Student: The target is a DUF4488 domain-containing protein from Chitinophagaceae.

Target sequence: MKRLVIHGFLLLASVTYGYNAGAQKIKISAKNFEGMWQVSMQKNMLKGINGTNDKFTPPRNRDFKVFDANGNFMHFFYMNDRYVQLSRGKIKITSDSTYTEELDKHIGVPPSVKEGHVVFKFLDDDTFLMNWTLNGANGEEIYERVK

Starting binder: MDYDELYSEAYDLFFKEFIKKKKFSSKEIKVFFKAQKLLEKAYKEGIGNKSEEEQREIIKKILEKAEK

Backbone model:
Amino acid sequence: MKRLVIHGFLLLASVTYGYNAGAQKIKISAKNFEGMWQVSMQKNMLKGINGTNDKFTPPRNRDFKVFDANGNFMHFFYMNDRYVQLSRGKIKITSDSTYTEELDKHIGVPPSVKEGHVVFKFLDDDTFLMNWTLNGANGEEIYERVK
Amino acid sequence: MDYDELYSEAYDLFFKEFIKKKKFSSKEIKVFFKAQKLLEKAYKEGIGNKSEEEQREIIKKILEKAEK
Repeated sequence: MKRLVIHGFLLLASVTYGYNAGAQKIKISAKNFEGMWQVSMQKNMLKGINGTNDKFTPPRNRDFKVFDANGNFMHFFYMNDRYVQLSRGKIKITSDSTYTEELDKHIGVPPSVKEGHVVFKFLDDDTFLMNWTLNGANGEEIYERVK
Repeated sequence: MDYDELYSEAYDLFFKEFIKKKKFSSKEIKVFFKAQKLLEKAYKEGIGNKSEEEQREIIKKILEKAEK
């Protein structure tokens, strides 16, 4: 029993060390995100929502995210002829595929919720896929740079 | 106007300016974030207690200052 645990731990450590050795230098930075982006496609993976959120569909409202070169962000959408700020804060890039959102404000969650989690993939310099998790909700969006 | 209305008013003006340019370079992004910081400061300094006419004028001046 003790030998199996040690062998399992060593195998896990070896795999983790090998994978981490190649990723010691993060290549993605806040500059990759700098600009204004709009959601082109979305799906919502919220539990209990019937039917429509299992596939990418165009967003019902125009949805924008803007970043500066330092990772500050604002998230807003356009509805009923007005722009509404959903959230703002700062991102912290944690790998070539992940960042956290440190929230200054988010109108969709209690003030005690201080961060969200994002998994991203750049498809090219002007397009990225986002999987977000915040306060027990999650979703997937494709962002395209506004030209 | 309350906080959310002030932001919506400012965003309407900001987005109109970005549409005119049809381009969002580092310069335009800096203007956008500078304007947001100036609006936050104005709110802390009591813009919400002013008349709507005064609020609109202050927002317009914030945009002009941010563009410089």

Tutor: All the structures and binding effects we discuss are computed, not measured.

Student: The first step is F32E. The binder's F32, on helix 2, rests against the target's V66, M74 and F76. What happens?

Tutor: The variant is expected to be a much weaker binder, and no reliable complex emerges. A charged carboxylate is probably costly to bury against these nonpolar side chains.

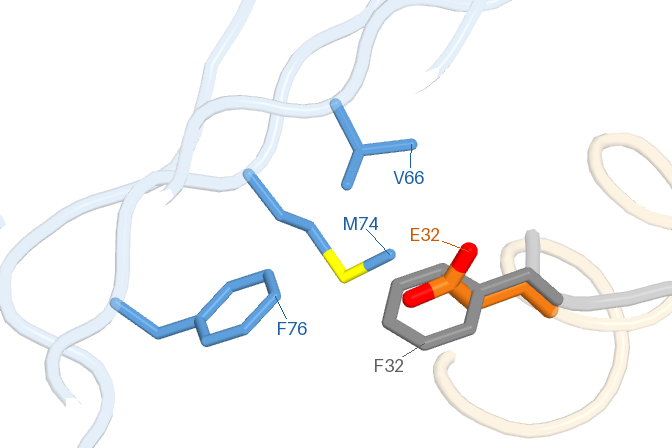
F32E beside the target's V66, M74 and F76, with the old side chain gray, the new one orange and target residues blue. These views use one predicted model apiece and draw its polar contacts as dashes; the description keeps to bonds found in a majority of the models.

Student: What about I29V? On the same helix, I29 touches the target's G35 and D68.

Tutor: It ranks about the same, so I29 stays. Valine keeps both contacts, suggesting that a slightly smaller branched side chain is enough.

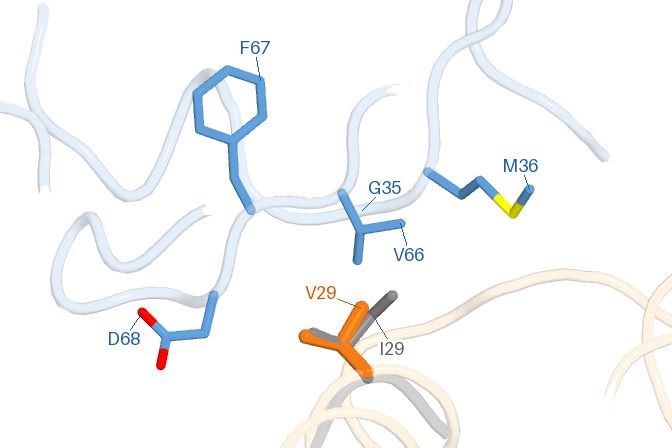
I29V near the target's G35, V66 and D68.

Student: And F33L? This helix 2 ring lies against the target's V66, F67, D68, N72, F73 and M74.

Tutor: It underperforms badly in silico, with no dependable binding arrangement. Leucine is nonpolar too, but may lack the broad, flat face needed to cover this patch.

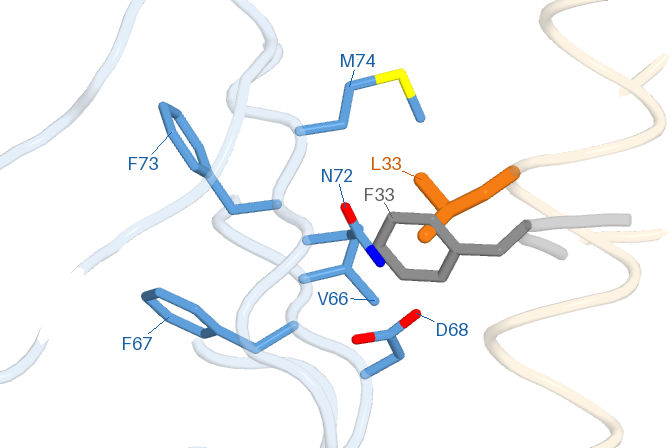
F33L with the target's V66, F67, D68 and N72 to M74.

Student: E40A changes a helix 2 glutamate that forms a salt bridge with the target's R88. How does it fare?

Tutor: It is predicted to weaken binding. Alanine makes no lasting contact, and the binder's F15 and F24 lose touch with the target's F64 and V146, respectively. The charge pair may help hold the whole binder in position.

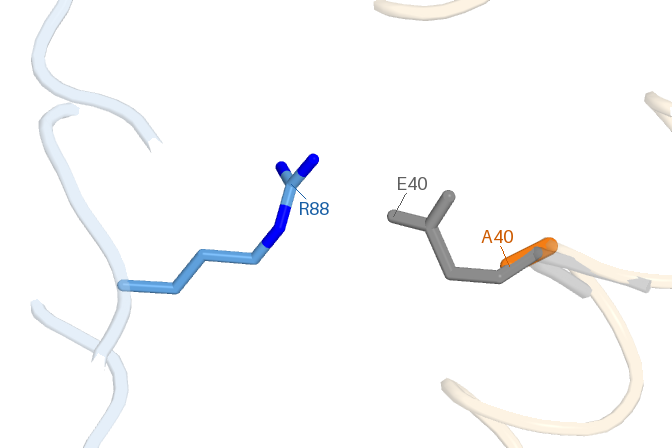
E40A opposite the target's R88.

Student: What does F32M do to the packing against the target's V66, M74 and F76?

Tutor: The ranking hardly moves, and F32 is retained. Methionine reaches the same residues, although some helix 1 contacts shift. A flexible nonpolar chain can apparently replace this ring.

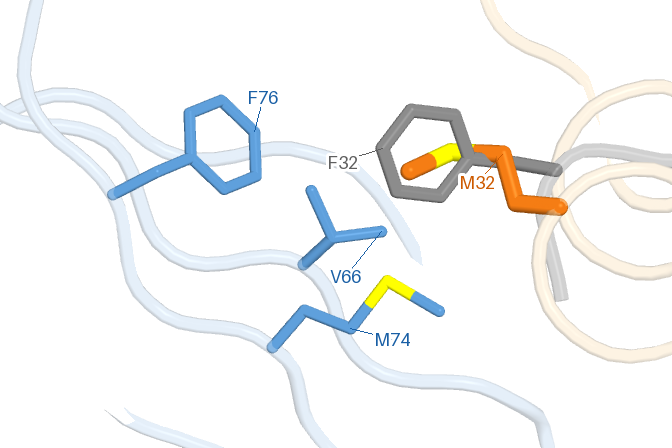
F32M against the target's V66, M74 and F76.

Student: Next is F33K, replacing the ring that spans the target's V66 to D68 and N72 to M74.

Tutor: It is far inferior by the score, and its placement on the target is uncertain. Although the target's acidic D68 is nearby, a thin, charged chain seems a poor replacement for the ring.

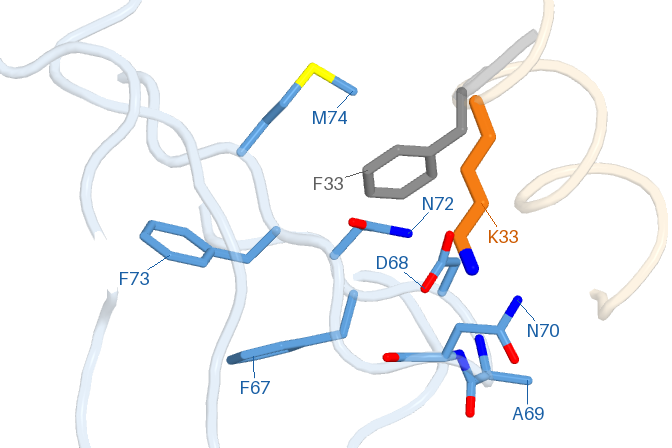
F33K, laid onto the earlier design's pose, near the target's D68, N72, F73 and M74.

Student: And F33Y, which adds a hydroxyl to that same ring?

Tutor: It also ranks far lower, without a trustworthy pose. The hydroxyl may have no room, or be buried without a hydrogen-bond partner.

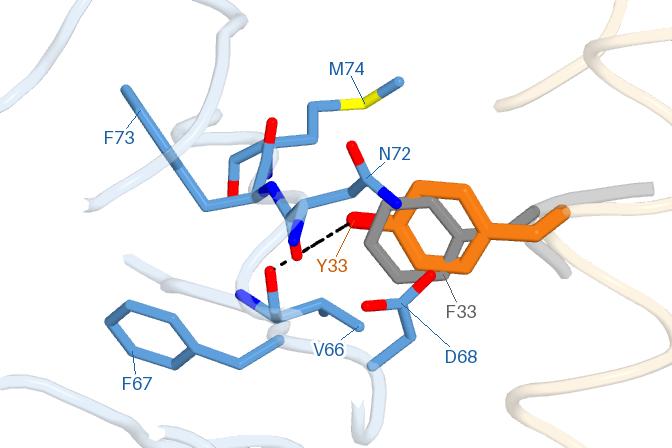
F33Y among the target's V66, F67, D68 and N72 to M74.

Student: What about F33G, which leaves no side chain on that patch?

Tutor: This is predicted to weaken binding severely, and again no convincing complex forms. Glycine probably leaves a gap and may loosen the helix. Together, these variants suggest a site closely matched to phenylalanine.

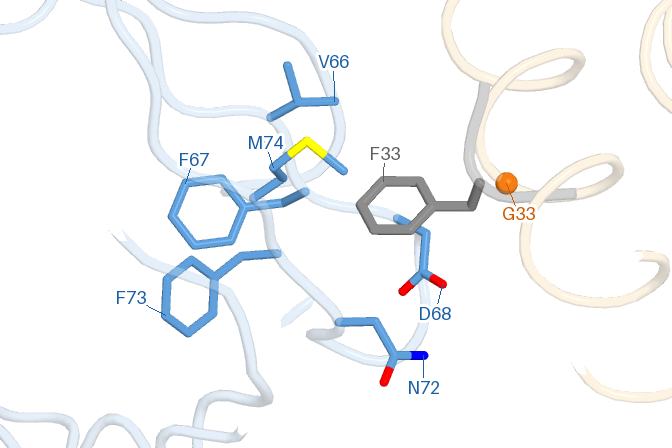
F33G facing the target's V66, F67, D68 and N72 to M74.

Student: The binder's Q36, on helix 2, leans on the target's M74. How does Q36R compare?

Tutor: It underperforms in silico. Arginine gains a hydrogen bond to the target's F73 backbone and a salt bridge with its D104, but presses against its positive R88. The binder's Y11 also loses its hydrogen bond to the target's Q85. Repulsion and rearrangement may outweigh the new bonds.

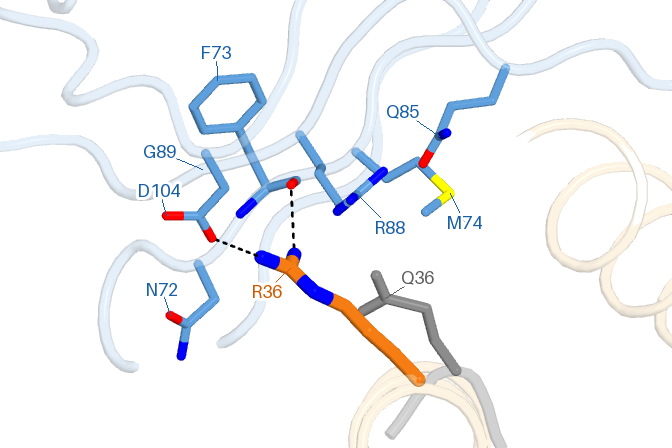
Q36R near the target's F73, M74, R88 and D104.

Student: F32Y puts a hydroxyl on the ring touching the target's V66, M74 and F76. What is the result?

Tutor: It is expected to be a weaker binder. Tyrosine keeps those neighbors, while the binder's F15 loses the target's F64. Since methionine is tolerated and glutamate is not, the likely problem is polarity in an oily patch.

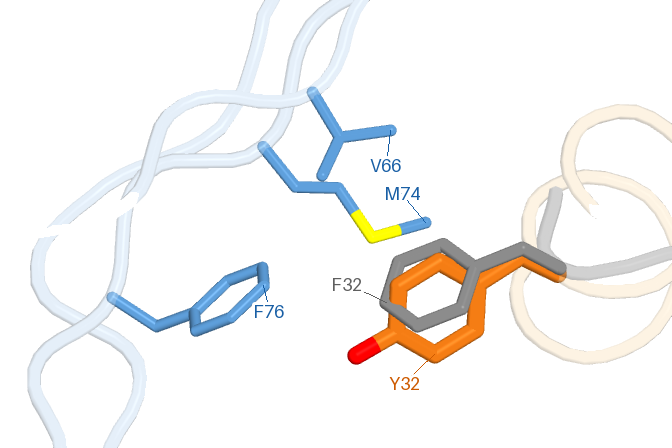
F32Y against the target's V66, M74 and F76.

Student: On helix 1, Y11 contacts the target's M74, F76, Y83 and Q85, and hydrogen-bonds to Q85. What does Y11V do?

Tutor: It outperforms the starting design in silico and becomes the best design so far. Valine touches only the target's F76. The binder's D12 now meets the target's R82 and Y83 backbone, and its K16 bonds to the target's D81 backbone. Meanwhile, the binder's D4 loses a salt bridge with the target's K105, and its S8 loses a bond to the Y83 backbone. A smaller side chain may let the helix settle differently, though this exchange of contacts does not clearly explain the gain.

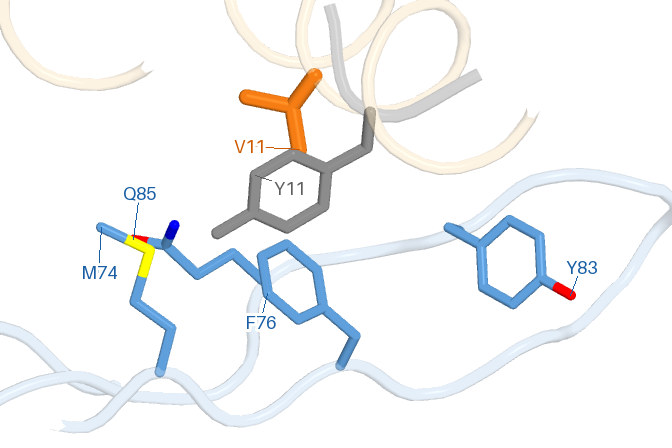
Y11V with the target's M74, F76, Y83 and Q85.

Student: With V11 in place, what about D4Q? D4, early in helix 1, now has no persistent partner on the target.

Tutor: Binding is predicted to be essentially unchanged, so D4 remains. Glutamine finds no partner either, and the charge here seems to matter little.

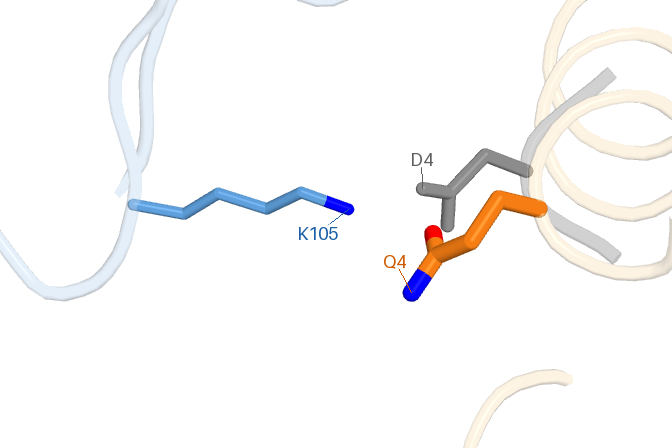
D4Q near the target's K105.

Student: And D12E? This helix 1 aspartate touches the target's R82 and hydrogen-bonds to its Y83 backbone.

Tutor: It is superior by the score, and E12 joins V11 in the best design so far. Glutamate lies against the target's Y83, the binder's S8 regains its bond to that residue's backbone, and the binder's Y7 contacts the target's Q85. The binder's K16 and F18 give up contacts. The longer chain may fit Y83 better, and glutamate generally suits helices better than aspartate.

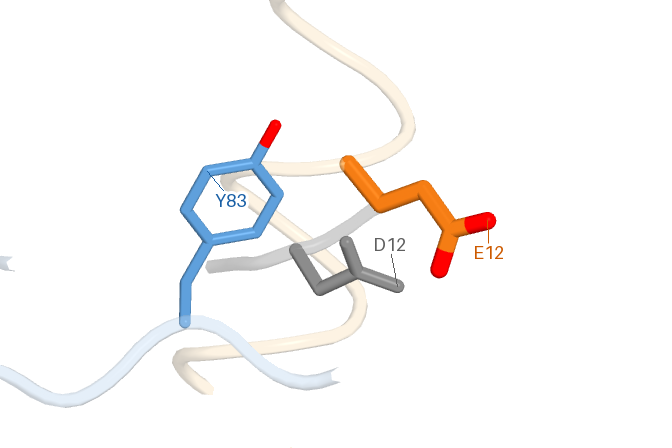
D12E beside the target's Y83, with the old binder laid onto the new pose.

Student: E17R reverses a charge on helix 1, where the glutamate has no regular contact with the target. Does it matter?

Tutor: It is predicted to strengthen binding, so R17 is carried forward too. Arginine makes no stable contact either. The binder's loop residue K23 comes to rest against the target's R145, but both are positive, so the contacts offer no clear explanation.

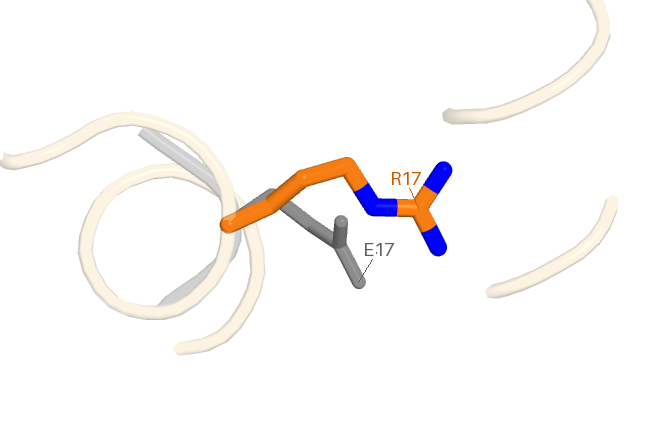
E17R, with no target residue close enough to be drawn.

Student: The binder's I29 now nestles against the target's G35, M36, V66 and D68. How does I29H do?

Tutor: It ranks far below the best design so far. Histidine touches the target's G35 and hydrogen-bonds to its E34, but leaves M36, V66 and D68. The binder's S26 loses its own bond to E34, and its K23 leaves the target's R145. A polar ring seems ill suited to a spot that accepts isoleucine or valine.

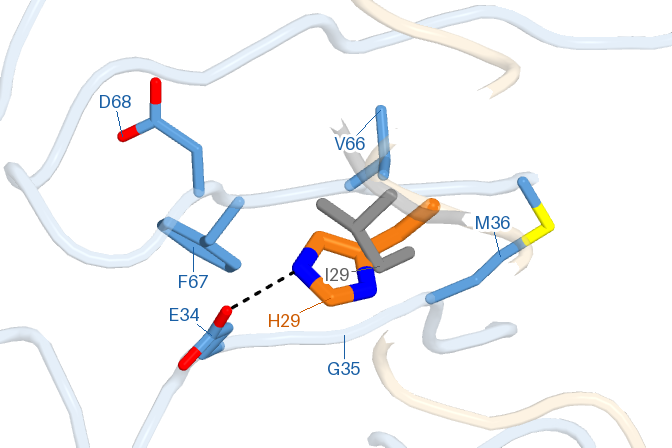
I29H near the target's E34, G35, M36, V66 and D68.

Student: What about E12Y, where the binder's glutamate rests on the target's Y83?

Tutor: It performs about equally in silico, and E12 is kept. Tyrosine also rests on Y83, which suggests that reaching this ring matters more than carrying a negative charge.

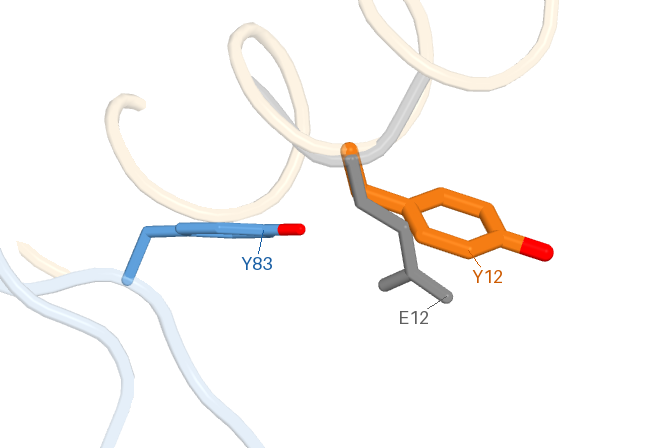
E12Y beside the target's Y83.

Student: And E40N, at the binder's salt bridge with the target's R88?

Tutor: It is inferior by the score. Asparagine holds no contact with the target, and the binder's K23 again parts from the target's R145. Like alanine, it is shorter than glutamate and uncharged, so it probably cannot engage R88.

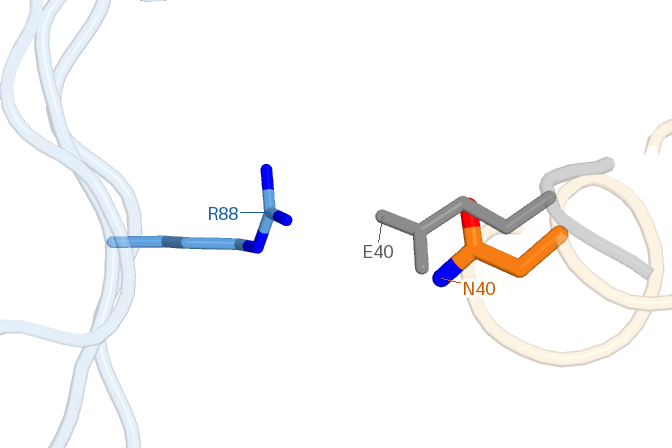
E40N opposite the target's R88.

Student: Which design is best overall?

Tutor: The one with Y11V+D12E+E17R. It ranks far higher than the start, and its interface is predicted with confidence.

Final binder: MDYDELYSEAVELFFKRFIKKKKFSSKEIKVFFKAQKLLEKAYKEGIGNKSEEEQREIIKKILEKAEK

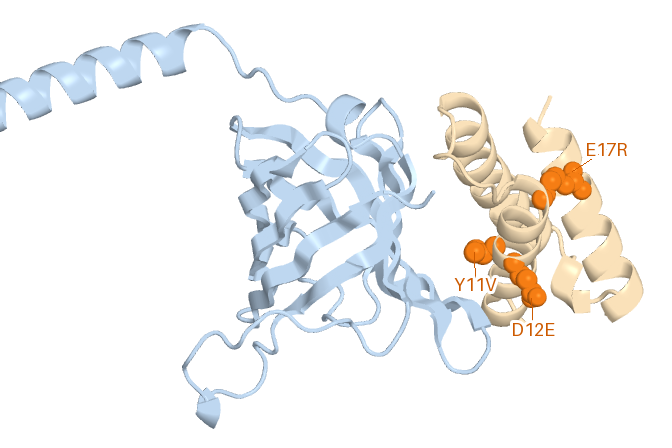
The final complex, with the target pale blue, the binder pale orange and the side chains that differ from the start as orange spheres.

Student: So what does this target want from a binder?

Tutor: The predictions favor nonpolar packing on its strands, flanked by polar contacts. On the binder's helix 2, position 33 needs phenylalanine, since every replacement tried ranks far lower. Position 32 takes phenylalanine or methionine against the target's V66, M74 and F76, and position 29 takes isoleucine or valine. Glutamate is preferred at 40, paired with the target's R88.

On helix 1, the predictions favor valine over tyrosine at 11, glutamate or tyrosine at 12 against the target's Y83, and arginine at 17 for unclear reasons. The binder's F15 and F24 extend the packing around the target's M36, and its S8, K23 and S26 pair with the target's Y83 backbone, D126 and E34, respectively, though no substitution tests these positions.

The changes predicted to be best avoided are polar groups at binder positions 29, 32 and 33, loss of the ring at 33, arginine at 36 beside the target's R88, and short, neutral side chains at 40.